Researcher: The surface our minibinder covers is a largely hydrophobic stretch of beta sheet, bordered by loops, on the cupin type-1 domain of rice germin-like protein 3-8.

The target sequence is: AGLAVASDTDNRFGFNVTAANAETFPGLNTLGVSIGRVDLAPGGVNPLHSHPRATELIHVVAGRVLAGFVSTAGEFYSKVLGEGETFVVPRGMIHFQYNVGGVAAQVITAFNSQMPGVVAAGSTLFGSDPEIPDAVLAKSFQVDAKIIK

The starting binder, 63 residues long, is: SEAEEREALFQGLMQIAEAAAEVFAGEDEDVQLMGLASALEDGHEALKQGMSVEEFIEELRNQ

Modelled complex:
């Protein structure tokens, strides 16, 4: 019931994530996994983030989705996934999903932890409270401090 | 409608994912996740071919 309802993707990223919980899917309690739903409007992006405590399985139910991650060696691995296709993001890797199709996309995500965690690159680095000093960010990304603002 | 069919497929696959999590409960984390991946891929194809969610889950539980 909870995860069957299409999520509102009318936001600046064009995506929404809905997590499953024990009340919605009673069989998930104590099984060592968690499952979620990602909805992506055309052009929508589940922006760069990582799950520090879990490997992520991405399964496309509808649409065409570019999924990708960057390895610790700095290599970018990606695939355009169609309906029925699956992609695996290793634990802790920075990754994203991007709807490259012309229709809304629906994705099932599964994690091998009940508490995968989330580190969102944008909000963590540029929206923390208190803020990371501008000079640190500017040097880290090799850009002018004005761009950081 | 196409939207209704898409949501029904999503709901079926969520049920399959829940069942797979149960079937592979107690395995190490990599085996459990591989089981979920296989169940979702196989389930997606099975549902498209007309198998009911209940039939697929029964097969999954009896493997």
């Amino acid at each position: 019931a909870g995860l069957a309802v299409a999520s509102d993707t009318d936001n600046r990223f064009g995506f929404n994530v809905t997590a499953a919980n024990a009340e919605t899917f009673p069989g998930l309690n104590t099984l060592g996994v968690s499952i979620g739903r990602v909805d992506l409007a055309p052009g929508g992006v589940n922006p760069l983030h990582s799950h520090p405590r879990a490997t992520e399985l991405i399964h496309v139910v509808a649409g065409r989705v570019l999924a990708g991650f960057v390895s610790t060696a700095g290599e970018f691995y990606s695939k355009v996934l169609g309906e029925g296709e699956t992609f695996v993001v290793p634990r802790g890797m920075i990754h994203f999903q991007y709807n490259v199709g012309g229709v809304a996309a629906q994705v099932i995500t599964a994690f091998n932890s009940q508490m995968p965690g989330v580190v969102a690159a944008g909000s963590t680095l540029f929206g923390s409270d208190p803020e990371i000093p501008d000079a640190v960010l500017a040097k880290s990304f090799q850009v002018d401090a004005k761009i950081i603002k | 409608s196409e939207a209704e069919e898409r949501e029904a497929l999503f709901q079926g696959l969520m049920q399959i994912a829940e069942a797979a999590a149960e079937v592979f409960a107690g395995e190490d984390e990599d085996v459990q996740l591989m089981g979920l991946a296989s169940a979702l891929e196989d389930g997606h194809e099975a549902l498209k071919q007309g198998m009911s969610v209940e039939e697929f889950i029964e097969e999954l539980r009896n493997q």

How do they meet?

Modeller: Binder helix 1 lays Phe10 and Met14 across target Val61, Ile108, Ile35 and Phe25, while helix 2 sets Leu33 and Leu40 against target Leu57 and His59. All structures and outcomes here are computed, not measured, with each effect judged by comparing predicted interfaces. Every substitution is in the binder, and each mutant is built from and compared with the current lead, initially the starting design.

Researcher: What does Leu9→Glu + Leu36→Pro do? Leu9 rests on target Val61, and Leu36 grazes target Leu57 and Ala110.

Modeller: It ranks far worse, with no reliable placement of the binder. Proline probably disrupts helix 2, and glutamate brings charge to a hydrophobic contact, though their effects cannot be separated.

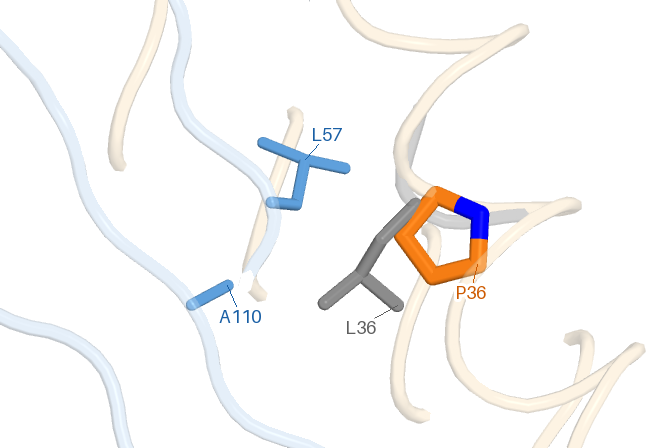
Leu36→Pro near target Leu57 and Ala110, with the old side chain gray, the new one orange and target residues blue. In every panel, a dashed line is a polar contact in that particular model; the text follows the consensus of the predictions, so the two can differ.

Researcher: And Glu7→Ile + Glu18→Trp + Leu33→Tyr? Glu7 forms a salt bridge with target Arg37 and a hydrogen bond to Gln106. Glu18 meets target Phe25, and Leu33 nestles among target Thr55, Leu57, Ala110, Phe111 and Asn112.

Modeller: This is a far poorer predicted binder, lacking a dependable pose. Isoleucine cannot keep the salt bridge, and tyrosine may be too large for the leucine's niche.

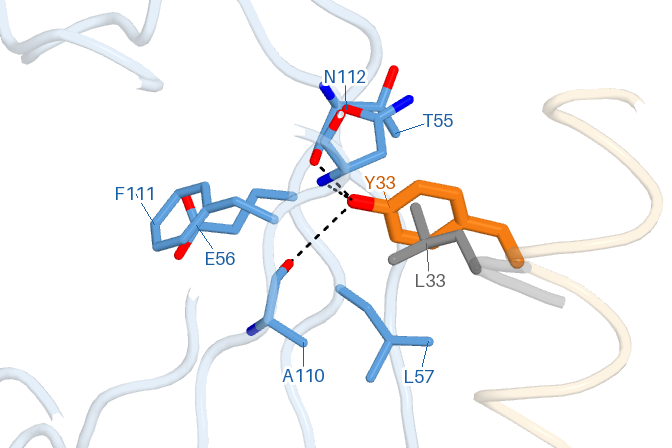
Leu33→Tyr among target Thr55, Leu57, Ala110, Phe111 and Asn112.

Researcher: What about Ala21→Ile + Asp30→His + His44→Asn? Ala21 brushes target Leu28, Leu31 and Val33, and Asp30 brushes target Asn112. His44 hydrogen-bonds to target His59 and touches Val61, Glu83 and Gly84.

Modeller: It ranks worse. Ile21 presses on target Leu31, Val33 and Ile35, His30 finds no steady partner, and Asn44 keeps only target His59 and Gly84. Binder Glu7 and Gln32 lose hydrogen bonds, perhaps because isoleucine nudges the helices.

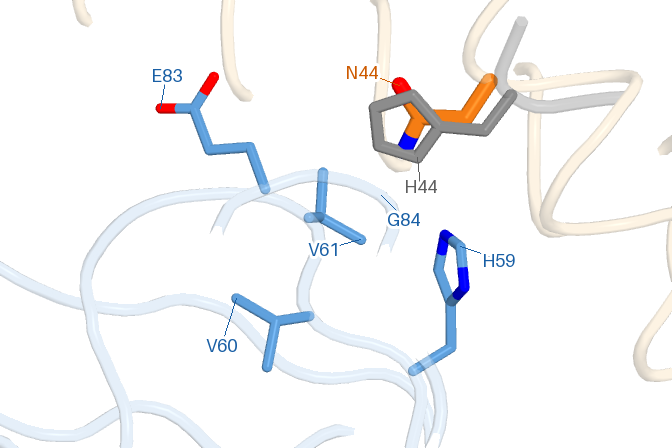
His44→Asn beside target His59, Val61, Glu83 and Gly84.

Researcher: Take Ala17→Ser + Glu29→Ser + Leu33→Ile. Ala17 skims target Ile35, Glu29 pairs with target Arg91 and touches Asn112, and Leu33 fills its niche.

Modeller: The set is predicted to be harmless, leaving the ranking about level. Ser17 still skims target Ile35, Ser29 loses the salt bridge, and Ile33 keeps most of leucine's partners. That bridge seems dispensable.

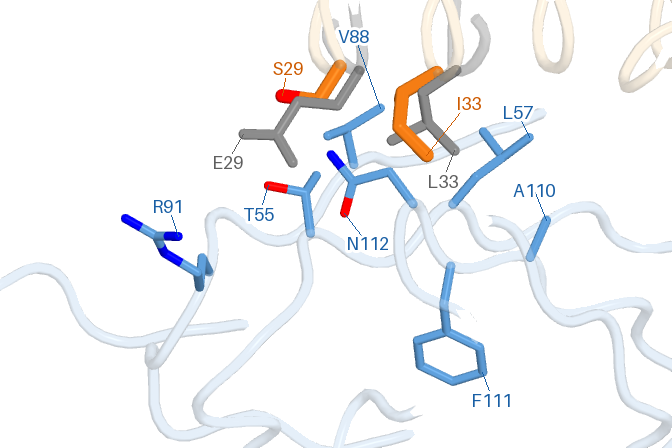
Leu33→Ile + Glu29→Ser with target Thr55, Leu57, Arg91 and Asn112.

Researcher: How does Gln11→Trp + Ala37→Phe fare? The old residues contact target Ala4 and Leu57, respectively.

Modeller: It ranks about the same. Trp11 reaches target Leu3, Thr24 and Phe25, and Phe37 adds target Thr86 and Val88. Binder Leu33 and Leu40 lose contacts, however, which may cancel the gains.

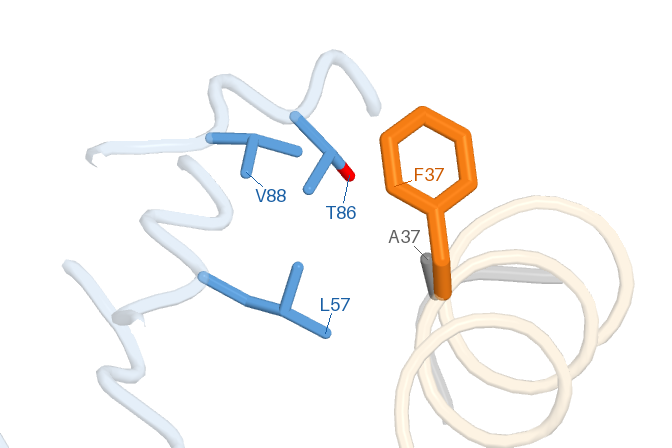
Ala37→Phe beside target Leu57, Thr86 and Val88.

Researcher: And Glu18→Val + Leu36→Met? Glu18 lies against target Phe25, while Leu36 only just reaches target Leu57 and Ala110.

Modeller: This mutant ranks better and becomes the current lead. Val18 keeps target Phe25, Met36 settles against target Val33 and Ile35, and binder Glu22 gains target Leu31. Valine plausibly suits an aromatic neighbour better than a charge does, and flexible methionine may reach surface that leucine misses.

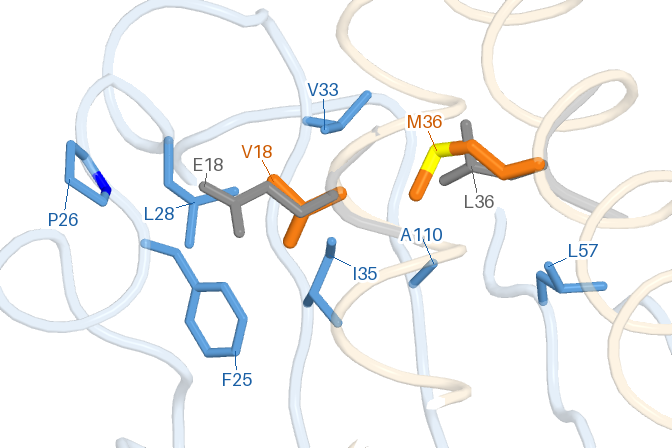
Glu18→Val + Leu36→Met with target Phe25, Val33, Ile35 and Leu57.

Researcher: What of Glu7→Asp + Val18→Met + Leu40→Ala? Glu7 engages target Arg37 and Gln106, Val18 meets target Phe25, and Leu40 covers target His59 and Ile108.

Modeller: Together they are predicted to be very harmful. Asp7 loses the salt bridge and hydrogen bond, and Ala40 loses target Ile108, although Met18 adds target Leu28 and Ile35. The shortened side chains probably fall short of their partners.

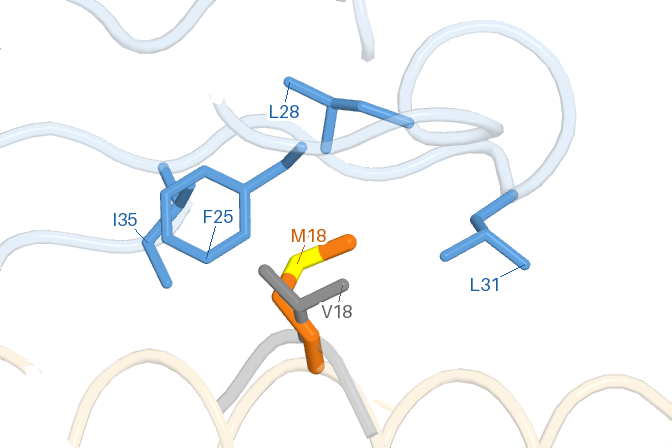
Val18→Met near target Phe25, Leu28, Leu31 and Ile35.

Researcher: And Val18→Met + Leu40→Asn, starting from those same contacts?

Modeller: It ranks far worse. Met18 now merely grazes target Asn112, while Asn40 hydrogen-bonds to target Thr86 and touches Val88. Such different partners suggest a shifted binder, possibly because asparagine cannot replace leucine's hydrophobic contact.

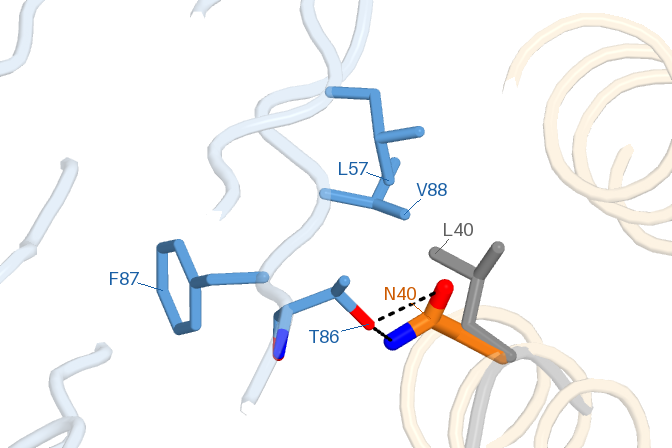
Leu40→Asn near target Leu57, Thr86 and Val88, with the old binder laid onto the new pose.

Researcher: Consider Leu13→Met + Glu29→Ser. Leu13 sits on target Val61, and Glu29 now lies against target Gly32 and Asn112.

Modeller: The pair is predicted to be helpful and is carried forward as the current lead. Met13 adds target His59, while Ser29 only brushes target Asn112. Binder Phe10 gains target Val107, but Arg6, Met36 and Leu40 in the binder lose contacts, so the cause is unclear.

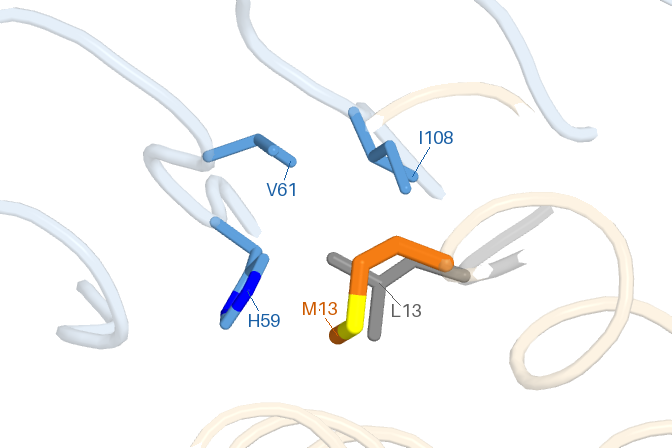
Leu13→Met beside target His59, Val61 and Ile108.

Researcher: What about Phe10→Met + His44→Thr? Phe10 spans target Arg37, Val61, Gln106, Val107 and Ile108, and His44 now touches target Glu83 and Gly84.

Modeller: The ranking hardly moves, so the current lead stays. Met10 gives up only target Val107, and Thr44 retains target Gly84. Methionine apparently covers much the same patch as the ring.

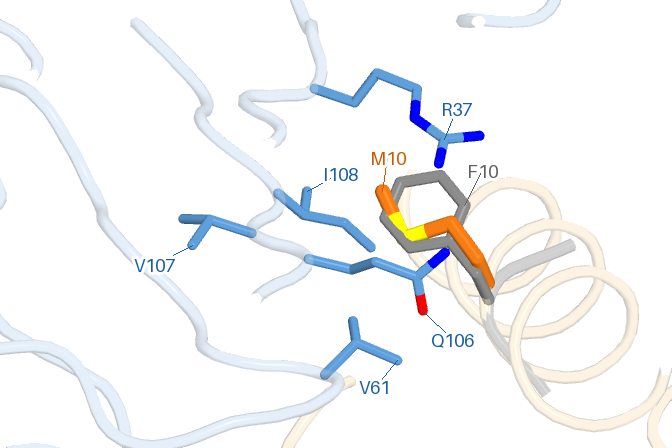
Phe10→Met among target Arg37, Val61, Gln106 and Ile108.

Researcher: And Arg6→Ala + Leu33→Tyr + Leu40→Phe? Arg6 skims target Ala62 and Gln106, Leu33 occupies its niche, and Leu40 leans on target His59.

Modeller: That gives a far poorer predicted binder. Ala6 skims only target Gln106, Tyr33 keeps only target Thr55, and Phe40 adds target Leu57 and Ala110. Binder Asp30 and Gln32 lose hydrogen bonds, suggesting that the rings displace helix 2.

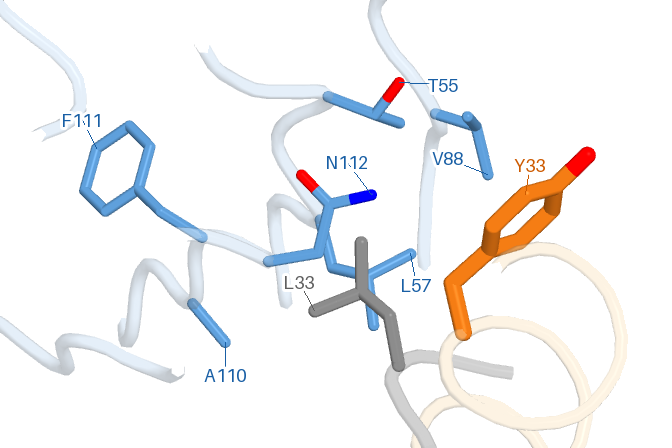
Leu33→Tyr with target Thr55, Leu57, Ala110 and Asn112.

Researcher: How about Met14→Gln + Leu33→Val? Met14 lies across target Phe25 and Ile35, and Leu33 has its usual partners.

Modeller: It ranks worse. Gln14 retains only target Phe25, and Val33 only target Asn112. Glutamine is probably too polar for its patch, and valine too short to fill the niche.

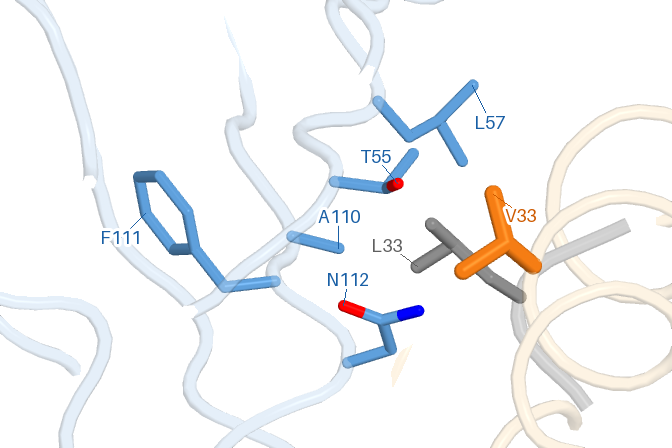
Leu33→Val among target Thr55, Leu57, Ala110, Phe111 and Asn112.

Researcher: What does Arg6→Lys + Ala17→Tyr do? Arg6 lightly touches target Ala62 and Gln106, as Ala17 does target Ile35 and Ile108.

Modeller: It is predicted to be very harmful. Lys6 behaves much like arginine, while Tyr17 contacts target Ile35, Ile108, Thr109 and Ala110, hydrogen-bonding to that alanine's backbone. These gains do not explain the drop, though fitting a ring there might strain the interface.

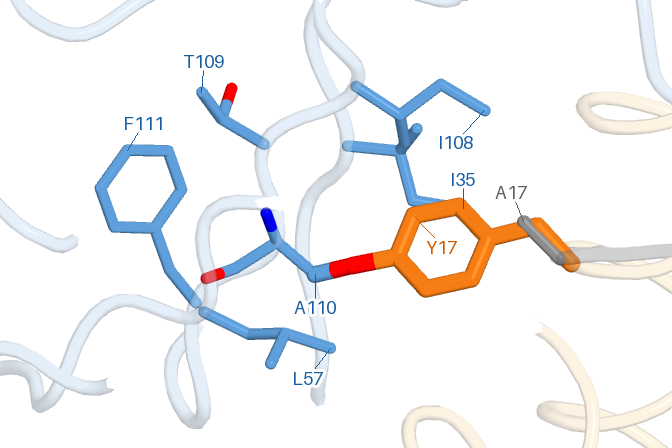
Ala17→Tyr beside target Ile35, Ile108, Thr109 and Ala110.

Researcher: And Glu4→Arg + Phe10→Asp + Ala17→Gln? Glu4 has no steady partner, Phe10 covers the patch around target Val61, and Ala17 skims target Ile35 and Ile108.

Modeller: The mutant ranks far worse, and its position on the target is uncertain. Burying aspartate against hydrophobic residues is a likely cost, and glutamine may crowd binder position 17.

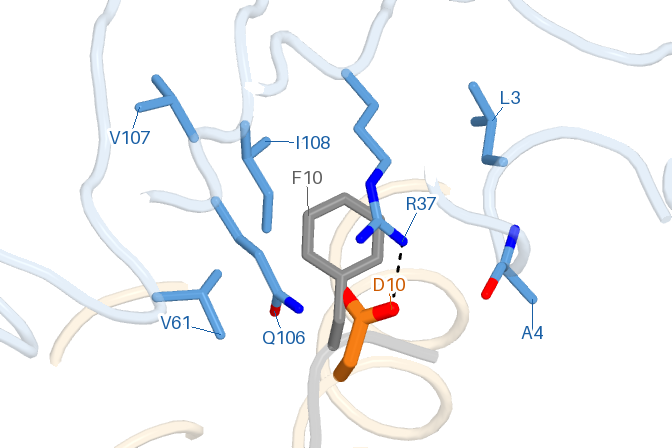
Phe10→Asp near target Arg37, Val61, Gln106 and Ile108.

Researcher: Take Ser29→Gln + Met36→Phe. Ser29 brushes target Asn112, and Met36 rests on target Ile35.

Modeller: This is a much poorer predicted binder. Gln29 meets target Asn112 more fully, and Phe36 trades target Ile35 for Val33 and Ala110. Binder Asp30 and Gln32 lose their hydrogen bonds, so the rigid ring may be unseating this part of helix 2.

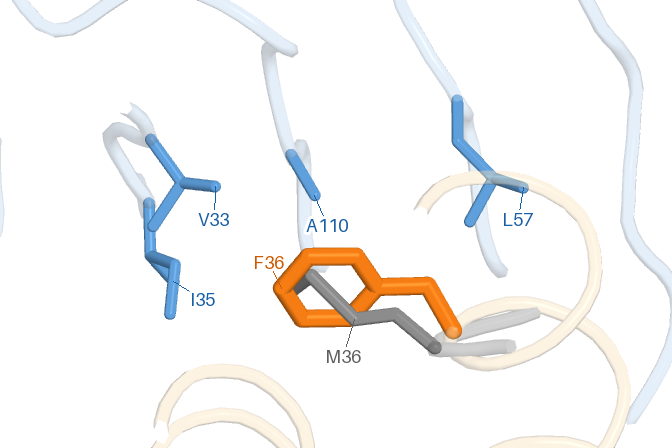
Met36→Phe among target Val33, Ile35, Leu57 and Ala110.

Researcher: What of Arg6→Thr + Ala21→Ile + Ala37→Tyr? Arg6 grazes target Ala62 and Gln106, Ala21 grazes target Leu31 and Val33, and Ala37 sits on target Leu57.

Modeller: It ranks far worse. Thr6 changes little, Ile21 presses into target Leu31, Val33 and Ile35, and Tyr37 adds target Thr86. Binder Phe10, Met14 and Glu22 all lose contacts, as though the added bulk lifts helix 1.

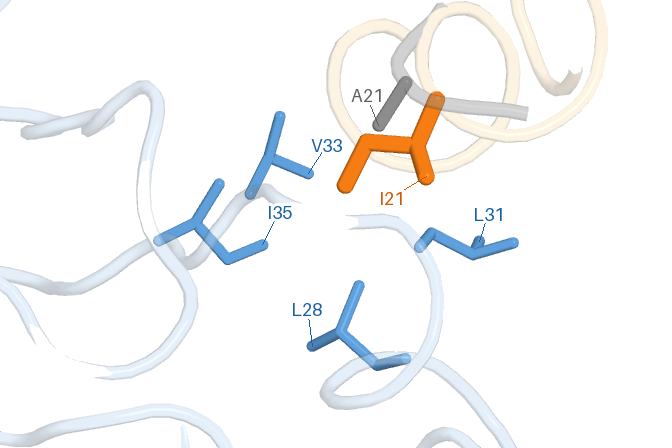
Ala21→Ile near target Leu28, Leu31, Val33 and Ile35.

Researcher: And Glu4→Phe + Phe10→Tyr + Ala37→Met? Glu4 lacks a steady contact, Phe10 covers its patch, and Ala37 meets target Leu57.

Modeller: The combination is predicted to be harmful. Phe4 finds no lasting partner, Tyr10 loses target Val107, and Met37 adds target Thr86. The contacts explain little, though an exposed phenylalanine or a partly buried hydroxyl could be costly.

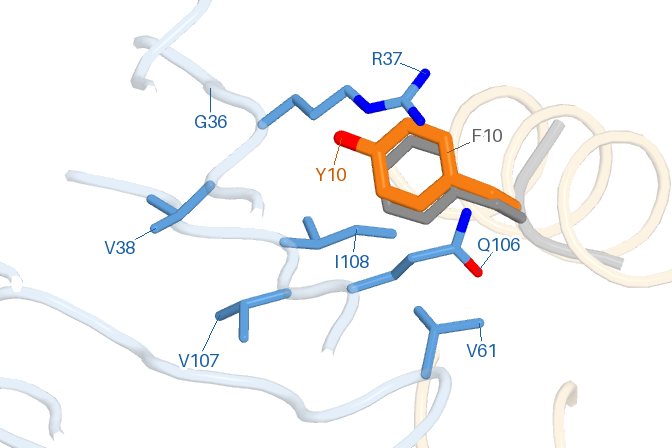
Phe10→Tyr with target Arg37, Val61, Gln106, Val107 and Ile108.

Researcher: How does Phe10→Val + Leu40→Arg fare? Phe10's partners include target Val61 and Ile108, and Leu40 touches target His59.

Modeller: It ranks far worse, and no trustworthy pose emerges. Valine probably underfills the patch, while arginine brings a long, charged side chain to a mostly nonpolar surface.

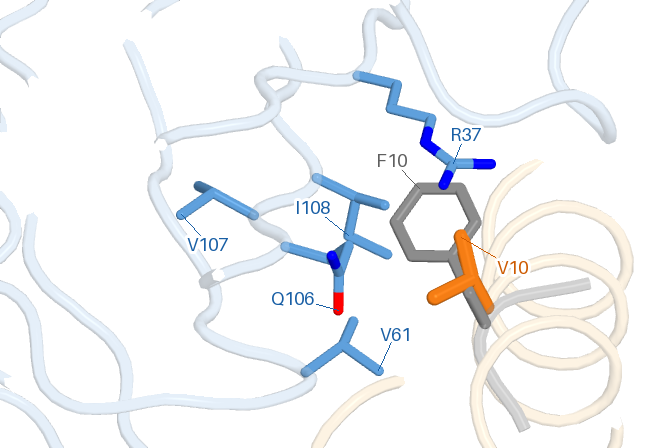
Phe10→Val beside target Arg37, Val61, Gln106 and Ile108.

Researcher: And Arg6→Asp + Phe10→Met + Met13→Leu? Arg6 skims target Ala62 and Gln106, Phe10 covers the same patch, and Met13 touches target His59 and Val61.

Modeller: This is a better predicted binder and becomes the current lead. Asp6 rests on target Ala62, though near the like charge of target Glu83. Met10 holds target Arg37, Val61, Gln106 and Ile108, and the restored Leu13 keeps target Val61. Binder Ala21, Met36 and Leu40 gain target Leu31, Val33 and Ile108, respectively. Both helices may sit more snugly, but no single substitution can take the credit.

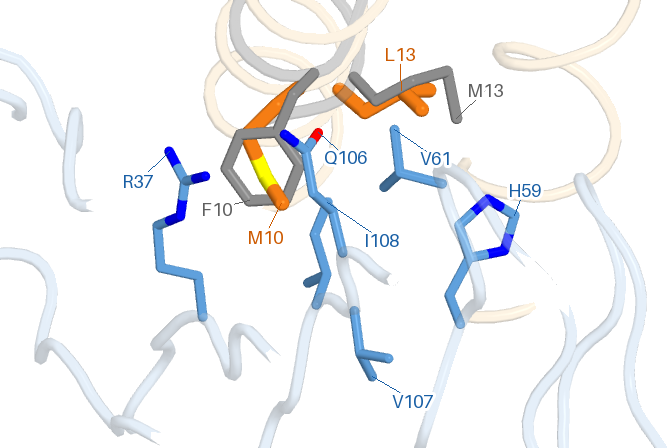
Phe10→Met + Met13→Leu with target Arg37, His59, Val61 and Ile108.

Researcher: Which design ranks best overall?

Modeller: That current lead, which ranks far better than the start and has a confidently predicted interface. It carries Arg6→Asp + Phe10→Met + Glu18→Val + Glu29→Ser + Leu36→Met.

Its sequence is: SEAEEDEALMQGLMQIAVAAAEVFAGEDSDVQLMGMASALEDGHEALKQGMSVEEFIEELRNQ

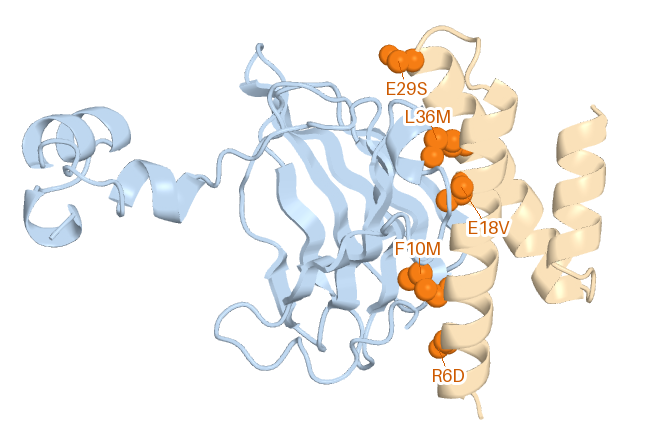
The whole final complex, with the target pale blue, the binder pale orange and side chains that differ from the start as orange spheres.

Researcher: What does this target want from a binder?

Modeller: The predictions favor hydrophobic side chains sized to fit the sheet, although every mutant combines substitutions, so each preference is an inference. On binder helix 1, that means methionine or phenylalanine at 10 and leucine or methionine at 13 over target Val61, with Met14 and Val18 against target Phe25. On helix 2, it means leucine or isoleucine at 33 beside target Leu57, Met36 against target Val33 and Ile35, and Leu40 over target His59 and Ile108. Every mutant replacing Leu40 ranks far worse.

Around that core, the best design keeps polar links from binder Glu7 to target Arg37, Asp30 to target Asn112, Gln32 to the backbone of target Leu31, and Glu41 to target Thr86. Binder positions 17 and 21 seem best kept small.

The predictions disfavor charge at binder positions 10 and 40, proline within helix 2, shortened core side chains, and aromatic rings at 17, 33 or 36. Extra contact from one large residue tends not to help when its neighbours lose theirs.